# Side-chain replacements in a minibinder against a Methylobacterium VCBS repeat-containing protein

The binder covered a patch of strands and neighbouring loops on its target, a VCBS repeat-containing protein from Methylobacterium. This surface mixed exposed hydrophobic side chains with polar and charged ones.

Target sequence: MIRLLSSVMLLGWMQSAQATDIIVDYRDRGFRDAKPSVAPDERARLARVMAEEAPQALRTELGPDSVVLGVAAGAFTRPGRRERAYLVQRTAPVASEPFPNAVAPVLVVLGDGAKARFFRLPKDVQYQRVAAAVDADRDGRSDVLLESGFYNMGESVTALTAVKLDPGSGLATPGQVIRDVFTDSCDGGSARKSRTASTLSLDAAGKLVTRRYRLTCR

Starting binder sequence: MIIDYESLNPEEKKEYDRIIKFLTESAQNYIALLKHPEKFTPMFRESIEKHFRTGVEDYEDFYDLVQAR

Co-folded model of the target and the binder:
Amino acid sequence: MIRLLSSVMLLGWMQSAQATDIIVDYRDRGFRDAKPSVAPDERARLARVMAEEAPQALRTELGPDSVVLGVAAGAFTRPGRRERAYLVQRTAPVASEPFPNAVAPVLVVLGDGAKARFFRLPKDVQYQRVAAAVDADRDGRSDVLLESGFYNMGESVTALTAVKLDPGSGLATPGQVIRDVFTDSCDGGSARKSRTASTLSLDAAGKLVTRRYRLTCR
Amino acid sequence: MIIDYESLNPEEKKEYDRIIKFLTESAQNYIALLKHPEKFTPMFRESIEKHFRTGVEDYEDFYDLVQAR
Repeated sequence: MIRLLSSVMLLGWMQSAQATDIIVDYRDRGFRDAKPSVAPDERARLARVMAEEAPQALRTELGPDSVVLGVAAGAFTRPGRRERAYLVQRTAPVASEPFPNAVAPVLVVLGDGAKARFFRLPKDVQYQRVAAAVDADRDGRSDVLLESGFYNMGESVTALTAVKLDPGSGLATPGQVIRDVFTDSCDGGSARKSRTASTLSLDAAGKLVTRRYRLTCR
Repeated sequence: MIIDYESLNPEEKKEYDRIIKFLTESAQNYIALLKHPEKFTPMFRESIEKHFRTGVEDYEDFYDLVQAR
């Protein structure tokens, strides 16, 4: 009786700990299929910030039809800040044409009562949405996980890039790329059908760890 | 390596048609990559190369299967 209860408690504890450590889970269709959306009041605030606070050169480069590709909460400019980071891009992403951006995208950081901060990305990767924010390396400042990928010949492929924001330079610097967090060739023309999905978590040292799972095409 | 299409049964013709369609599309993408490599990210380039290799391998495997019957 006592050994059986101890075994059940350990299994329960292990299941709970595993559930709380996962940052993103590409096995979850709801997460995969979520459109990059921002609440209407956030979108309105961001539009006002872009019109009133953005440098004129940035407004000119992004133009009037720029898109907002999601948001994540975290501490980006200093440890302990309660901030939100928004991805703004001149054009909507096109997965079948995953070519470099013509204009560098921007991460816009808003906090309570503070002026907005603007962090320019390189233009070489066409990002699709903000997936999450995570304090990798446990330095008190969050990285933004940006999603990119492509659709080619019935195969979808997704990657994540951890991006660090540098308040001193105003640059958003891509770092670690986690390739193949989701792959799906189930509707492709090849006989070699597969679907894989990864989970992303932090280990005890604060390092990003992936685990890959094979899924059925049905 | 040339397959005599008219020698194939209906199921084999269906499989041949699928393989040729995939190989043709993957070859076209590979040619586009070779013409304009600066337009393609490393990850997209790898996908194009992989699909072309898969198309060639699928054709070779089908050829071997048909020749063995």

The target's strands supplied Phe150, Asn152, Glu155, Ala159 and Arg179, while its loops supplied Pro98, Phe99, Met153 and the stretch from Gly189 to Arg192. The 69-residue minibinder met them with helix 1, helix 2 and the connecting loop.

Every structure and every effect on binding described here was computed, not measured in an experiment. Each mutant was built on and compared with the template, meaning the best design up to that point, which at first was the starting sequence.

## 1. E25M

Binder Glu25, in helix 1, rested against target Met153. E25M rendered the binder less potent in predicted binding, and the template was kept. Met25 still touched Met153, and binder Thr41 gained a contact with target Pro100. Pairing two methionines might seem favorable, and the contacts did not explain the decline.

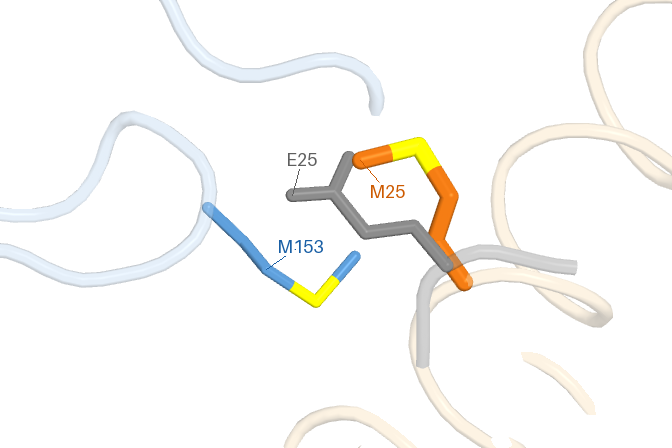
E25M beside target Met153, with the old side chain in gray, the new one in orange and the target in blue. Here and below, any dashes link polar atoms that lie close in one sampled model; the text goes by what most predictions agree on, which may be fewer bonds.

## 2. E25F

The same glutamate, next to target Met153, was replaced with an aromatic residue. The modelled grip of the E25F variant loosened, so Glu25 stayed. Phe25 lay against Met153 as well. Aromatic rings often pack well with methionine, but a more hydrophobic partner was apparently not enough here.

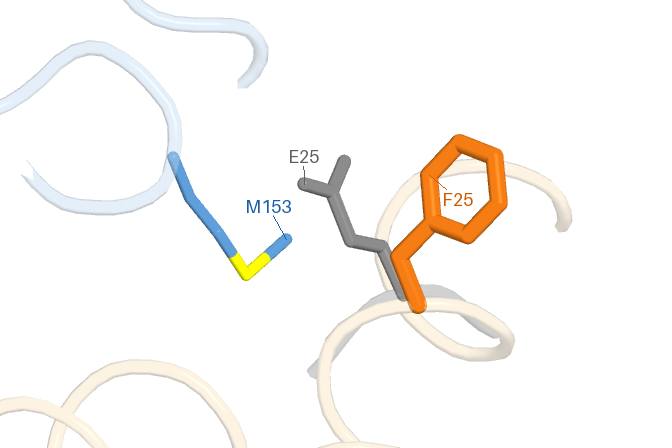
E25F shown with target Met153.

## 3. D58K

Binder Asp58, in helix 2, formed a salt bridge with target Arg192. Once D58K was in the sequence, predicted affinity was lower, and the mutant was set aside.

Lys58 lost the bridge and only grazed target Gly189. Elsewhere, binder Arg18 lost its hydrogen bond to the Gly189 backbone, binder Phe22 left target Ser190, and binder His51 lost its hydrogen bond to target Glu155. A positive charge near Arg192 probably repelled it and unsettled the fit against that loop.

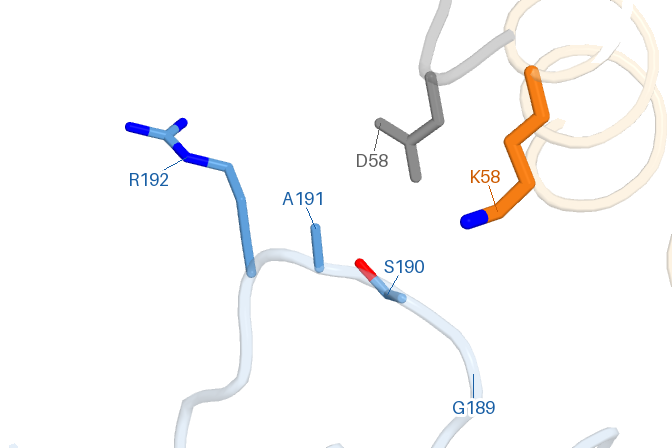
D58K with target Gly189, Ser190, Ala191 and Arg192.

## 4. M43V

Binder Met43, in helix 2, lay across target Phe150, Val157 and Ala159. Per the model, M43V probably impaired recognition of the target, and the template stood. Val43 retained only Phe150. Valine is hydrophobic too, but its short, branched side chain likely lacked the reach of methionine, and it is also less at home in a helix.

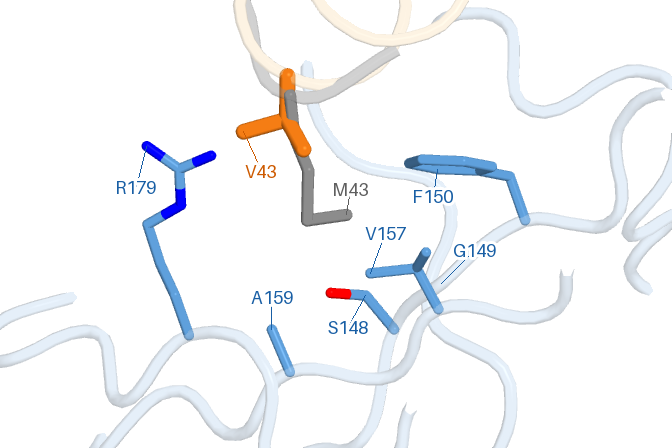
M43V among target Ser148, Gly149, Phe150, Val157, Ala159 and Arg179.

## 5. F44Y

Binder Phe44, in helix 2, nestled among target Pro98, Phe99, Phe150 and Asn152. Introducing F44Y kept predicted affinity about the same, and Phe44 was retained. Tyr44 touched the same residues, which suggested that the ring did the packing and the added hydroxyl made little difference.

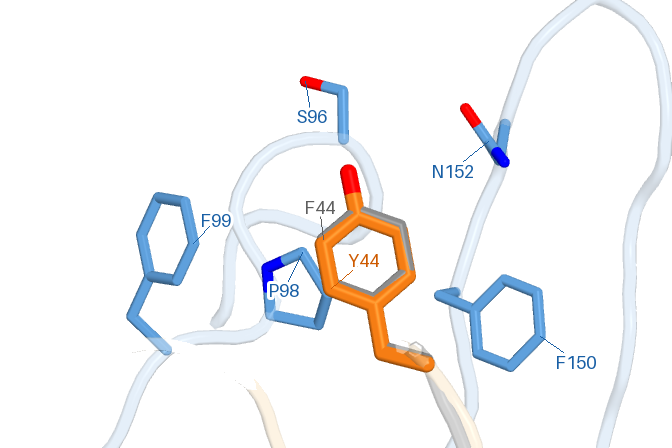
F44Y with target Ser96, Pro98, Phe99, Phe150 and Asn152.

## 6. E25Y

Tyrosine took the place of binder Glu25, the neighbour of target Met153. E25Y left the binder about as potent as the template in the prediction, and it was not adopted.

Tyr25 kept the Met153 contact. Binder His51 lost its hydrogen bond to target Glu155, and binder Glu57 and Asp58 lost their salt bridges to target Arg192. These contacts did not reveal why tyrosine was tolerated where phenylalanine was not.

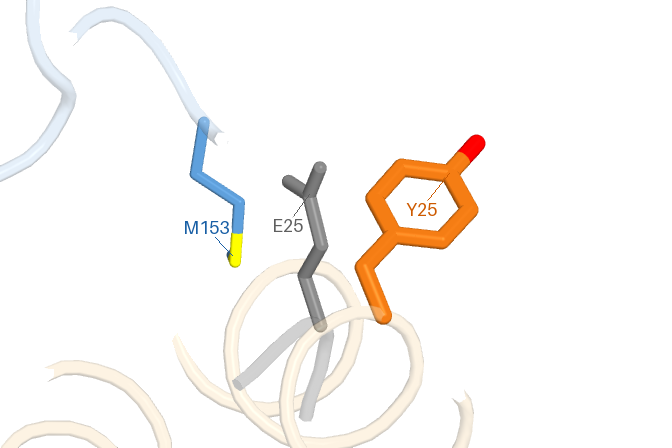
E25Y next to target Met153.

## 7. F44L

Leucine replaced binder Phe44, whose ring touched target Pro98, Phe99, Phe150 and Asn152. The computed grip of the F44L variant slackened, leaving the template in place. Leu44 held the other partners but no longer reached Phe99. A smaller aliphatic group probably filled this site less completely than a broad, flat ring.

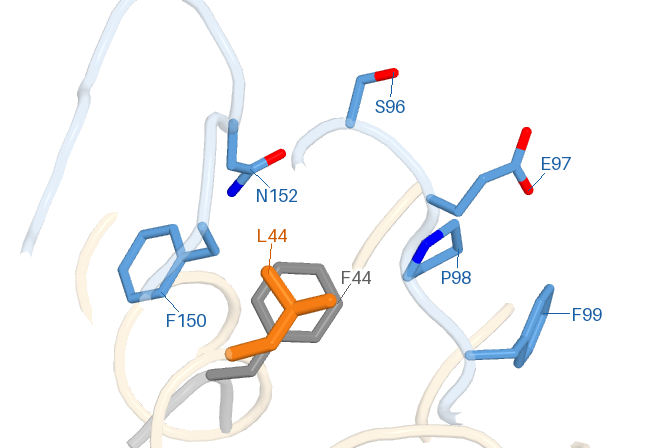
F44L among target Ser96, Glu97, Pro98, Phe99, Phe150 and Asn152.

## 8. E25R

This replacement reversed the charge of binder Glu25, beside target Met153. With E25R in the sequence, expected affinity was lower, and the glutamate was kept.

Arg25 still leaned on Met153. Binder Met43 gained a contact with target Gly149, while binder Asn29 lost its hydrogen bond to target Asn152. That loss may have contributed, but it could not account for the methionine and phenylalanine mutants, which declined without it.

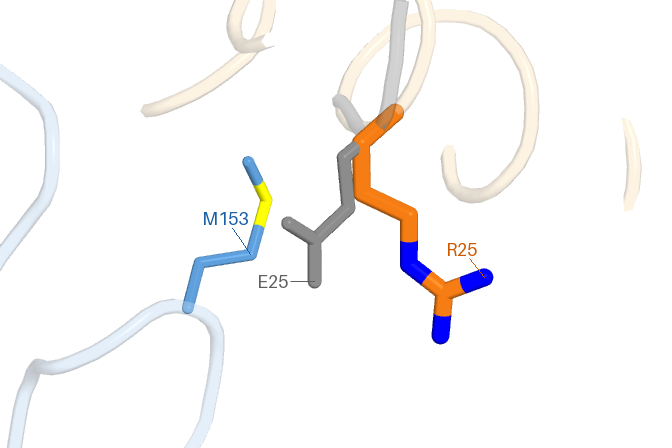
E25R alongside target Met153.

## 9. F44V

Valine was placed where binder Phe44 had spanned target Pro98, Phe99, Phe150 and Asn152. Per the model, F44V probably impaired recognition severely, and it was discarded. The binder could not be placed on the target with confidence, so no new contacts could be read. Valine is smaller than leucine and presumably left still more of the site empty.

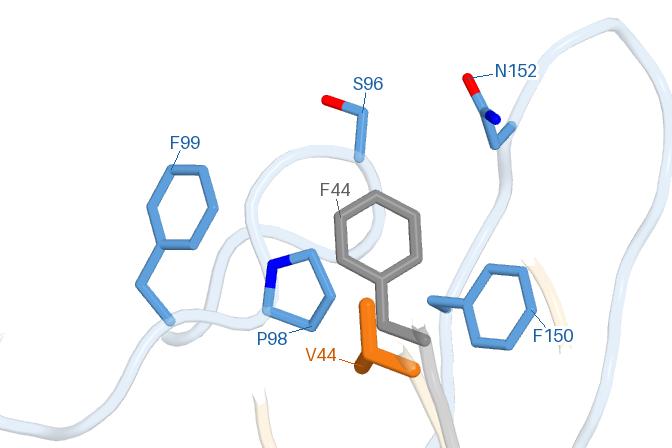
F44V with target Ser96, Pro98, Phe99, Phe150 and Asn152.

## 10. T54K

Binder Thr54, in helix 2, sat against target Arg192. Introducing T54K lowered computed affinity, so the threonine stayed. Lys54 found no lasting partner, binder Glu57 lost its salt bridge to Arg192, and binder Phe22 lost contact with target Gly189 and Ser190. As with D58K, a lysine near Arg192 seemed to disturb the fit along the loop, plausibly through charge repulsion.

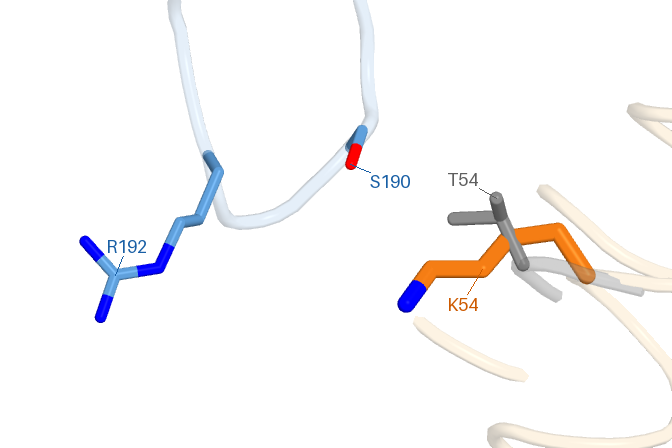
T54K near target Ser190 and Arg192.

## 11. F44Q

A polar amide replaced the ring of binder Phe44 amid target Pro98, Phe99, Phe150 and Asn152. F44Q rendered the binder far less potent in modelled binding, and the template was unchanged. No reliable bound arrangement emerged. Glutamine is longer than valine, so length alone seemed insufficient, and the series pointed to a need for a large, preferably aromatic, nonpolar face.

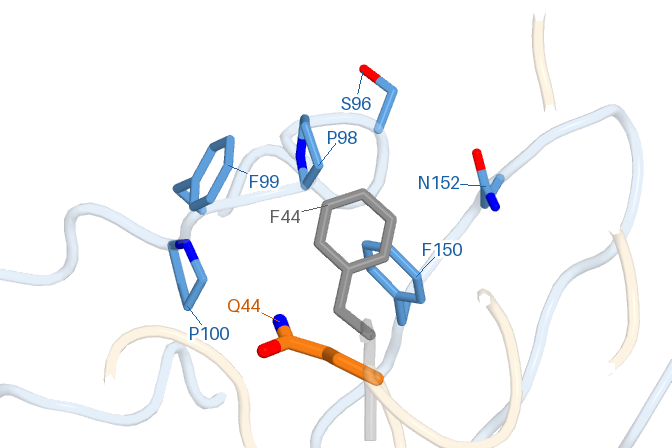
F44Q with target Ser96, Pro98, Phe99, Pro100, Phe150 and Asn152.

## 12. Q28E

Binder Gln28, in helix 1, had no persistent contact with the target. The predicted grip of the Q28E variant neither tightened nor loosened appreciably, and Gln28 remained. Glu28 also lacked a partner, so the new charge was probably too far from the target to matter.

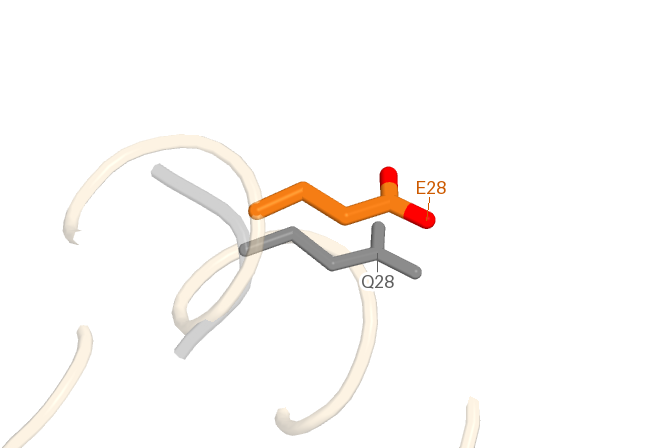
Q28E, with no target residue close enough to be drawn.

## 13. E46L

Binder Glu46, in helix 2, made a salt bridge with target Arg179. Once E46L was present, computed affinity was lower, and the replacement was dropped. The modelled complex was too uncertain for contacts to be assigned. Leucine cannot pair with the charge of an arginine, so loss of the bridge was the likely cause.

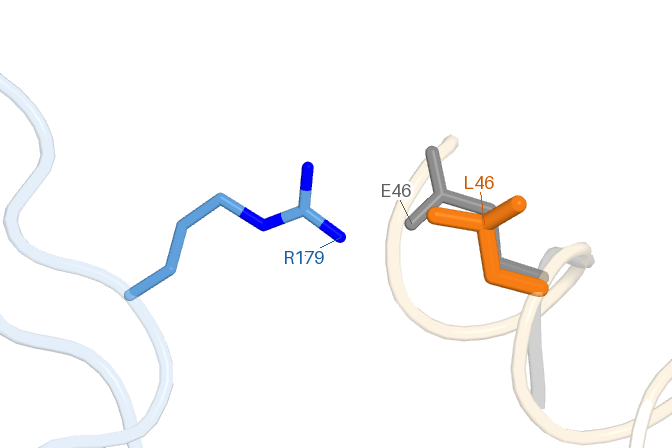
E46L shown with target Arg179.

## 14. D58E

Binder Asp58, salt-bridged to target Arg192, was lengthened by a methylene group with its charge preserved. Per the model, D58E probably enhanced recognition of the target, and this mutant became the template.

Glu58 gave up the salt bridge, settled against target Ser190 and formed a hydrogen bond to the backbone of target Ala191. The extra length apparently let the carboxylate reach the loop's main chain. Taken with D58K, this suggested that both charge and reach mattered here.

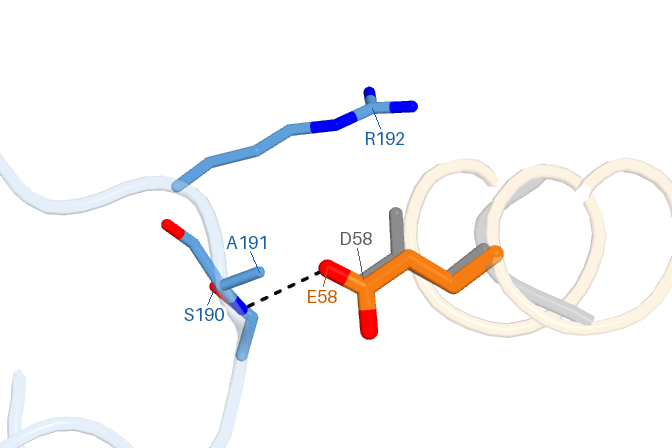
D58E with target Ser190, Ala191 and Arg192.

## 15. F22Y

Binder Phe22, in helix 1, covered target Met153, Gly189 and Ser190. Introducing F22Y raised predicted affinity, making D58E+F22Y the template.

Tyr22 kept the same partners. Binder Glu58 gained a hydrogen bond to Ser190 and binder Met43 came against target Arg179, while binder His51 lost a hydrogen bond and packing with target Asn152. The new hydroxyl showed no hydrogen bond to the target, so the benefit may have come indirectly, from a small shift in how the binder sat.

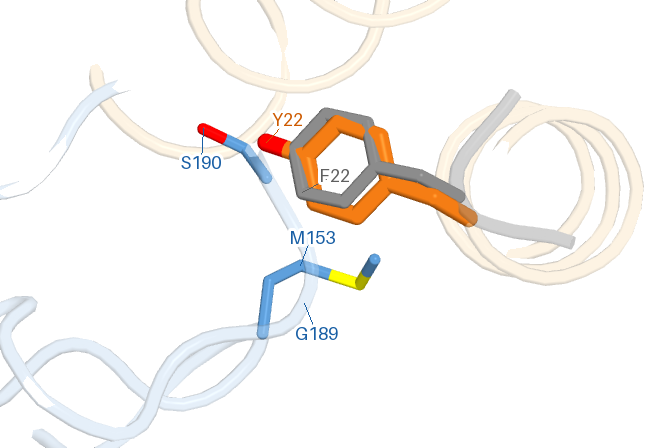
F22Y beside target Met153, Gly189 and Ser190.

## 16. D61E

In this template, binder Asp61 of helix 2 only brushed target Arg192. D61E rendered the binder neither clearly more nor less potent in the prediction, and it was not carried forward. Glu61 did form a salt bridge with Arg192. Such a bridge can cost about as much in lost hydration and flexibility as it returns, which may have happened here.

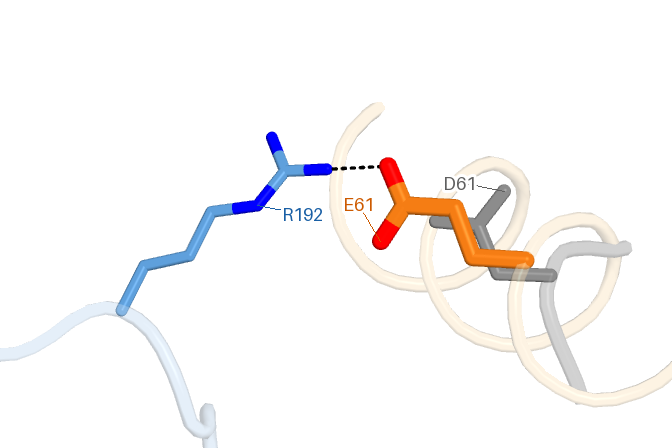
D61E near target Arg192.

## 17. I48H

Binder Ile48, in helix 2, made only glancing contact with target Asn152. The modelled grip of the I48H variant tightened, and the template became D58E+F22Y+I48H.

His48 likewise scarcely touched Asn152, and binder Asn29 lost its hydrogen bond to that residue. A more polar side chain may have suited the surroundings, but the contacts did not explain the gain.

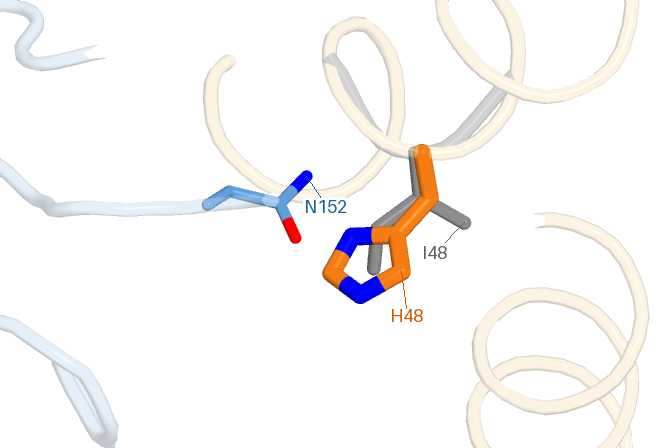
I48H next to target Asn152.

## 18. S47A

Binder Ser47, in helix 2, touched target Phe150 and formed a hydrogen bond to target Asn152. Once S47A was in the sequence, predicted affinity was far lower, and the serine was kept.

Ala47 still touched Phe150 but lost the hydrogen bond. Binder His51 gained one to Asn152, binder Met43 moved from target Arg179 to target Gly149 and Phe150, and binder Glu58 lost its hydrogen bond to target Ser190. Since alanine lacks only the hydroxyl of serine, that group's bond to Asn152 was probably an anchor for which the new contacts could not compensate.

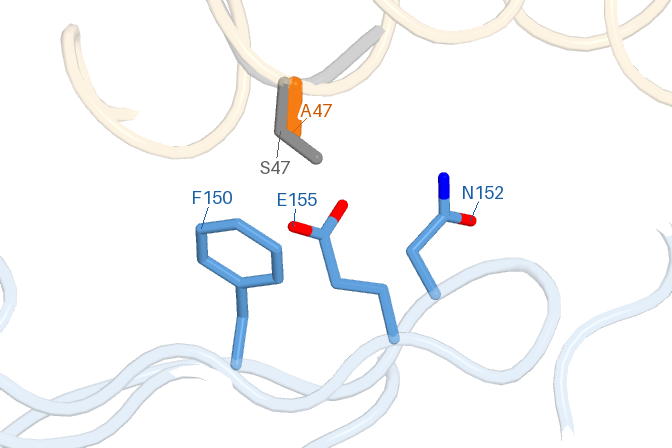
S47A with target Phe150, Asn152 and Glu155.

## The best design and what the target favored

The best design was D58E+F22Y+I48H, whose predicted binding was far better than that of the starting sequence.

Final binder sequence: MIIDYESLNPEEKKEYDRIIKYLTESAQNYIALLKHPEKFTPMFRESHEKHFRTGVEEYEDFYDLVQAR

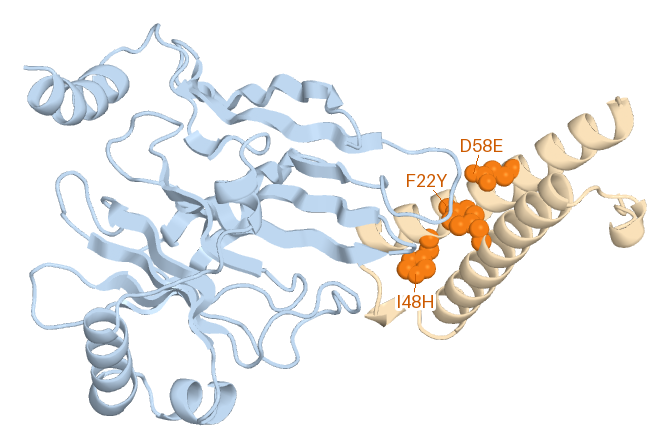
The whole final complex, with the target in pale blue, the binder in pale orange and the side chains that differ from the start as orange spheres.

At the centre of the interface, the predictions favored an aromatic ring at binder position 44, either phenylalanine or tyrosine, against target Pro98, Phe150 and Asn152. They also strongly favored serine at 47, with its hydroxyl bonded to Asn152. Nearby, they preferred the long methionine at binder position 43 and a glutamate at 46 to pair with target Arg179. Binder Lys50 and His51 engaged target Glu155, although neither was varied.

Along the target loop from Gly189 to Arg192, the predictions favored tyrosine at binder position 22, threonine over lysine at 54, and a glutamate at 58 long enough to reach the backbone. Histidine was preferred to isoleucine at 48 for unclear reasons. Nothing tried surpassed glutamate at 25, and the conservative replacements at 28 and 61 made little difference.

The changes to avoid, according to the predictions, were a smaller nonaromatic residue at binder position 44, loss of the hydroxyl at 47, a shortened side chain at 43, loss of the acid at 46, and lysine near target Arg192.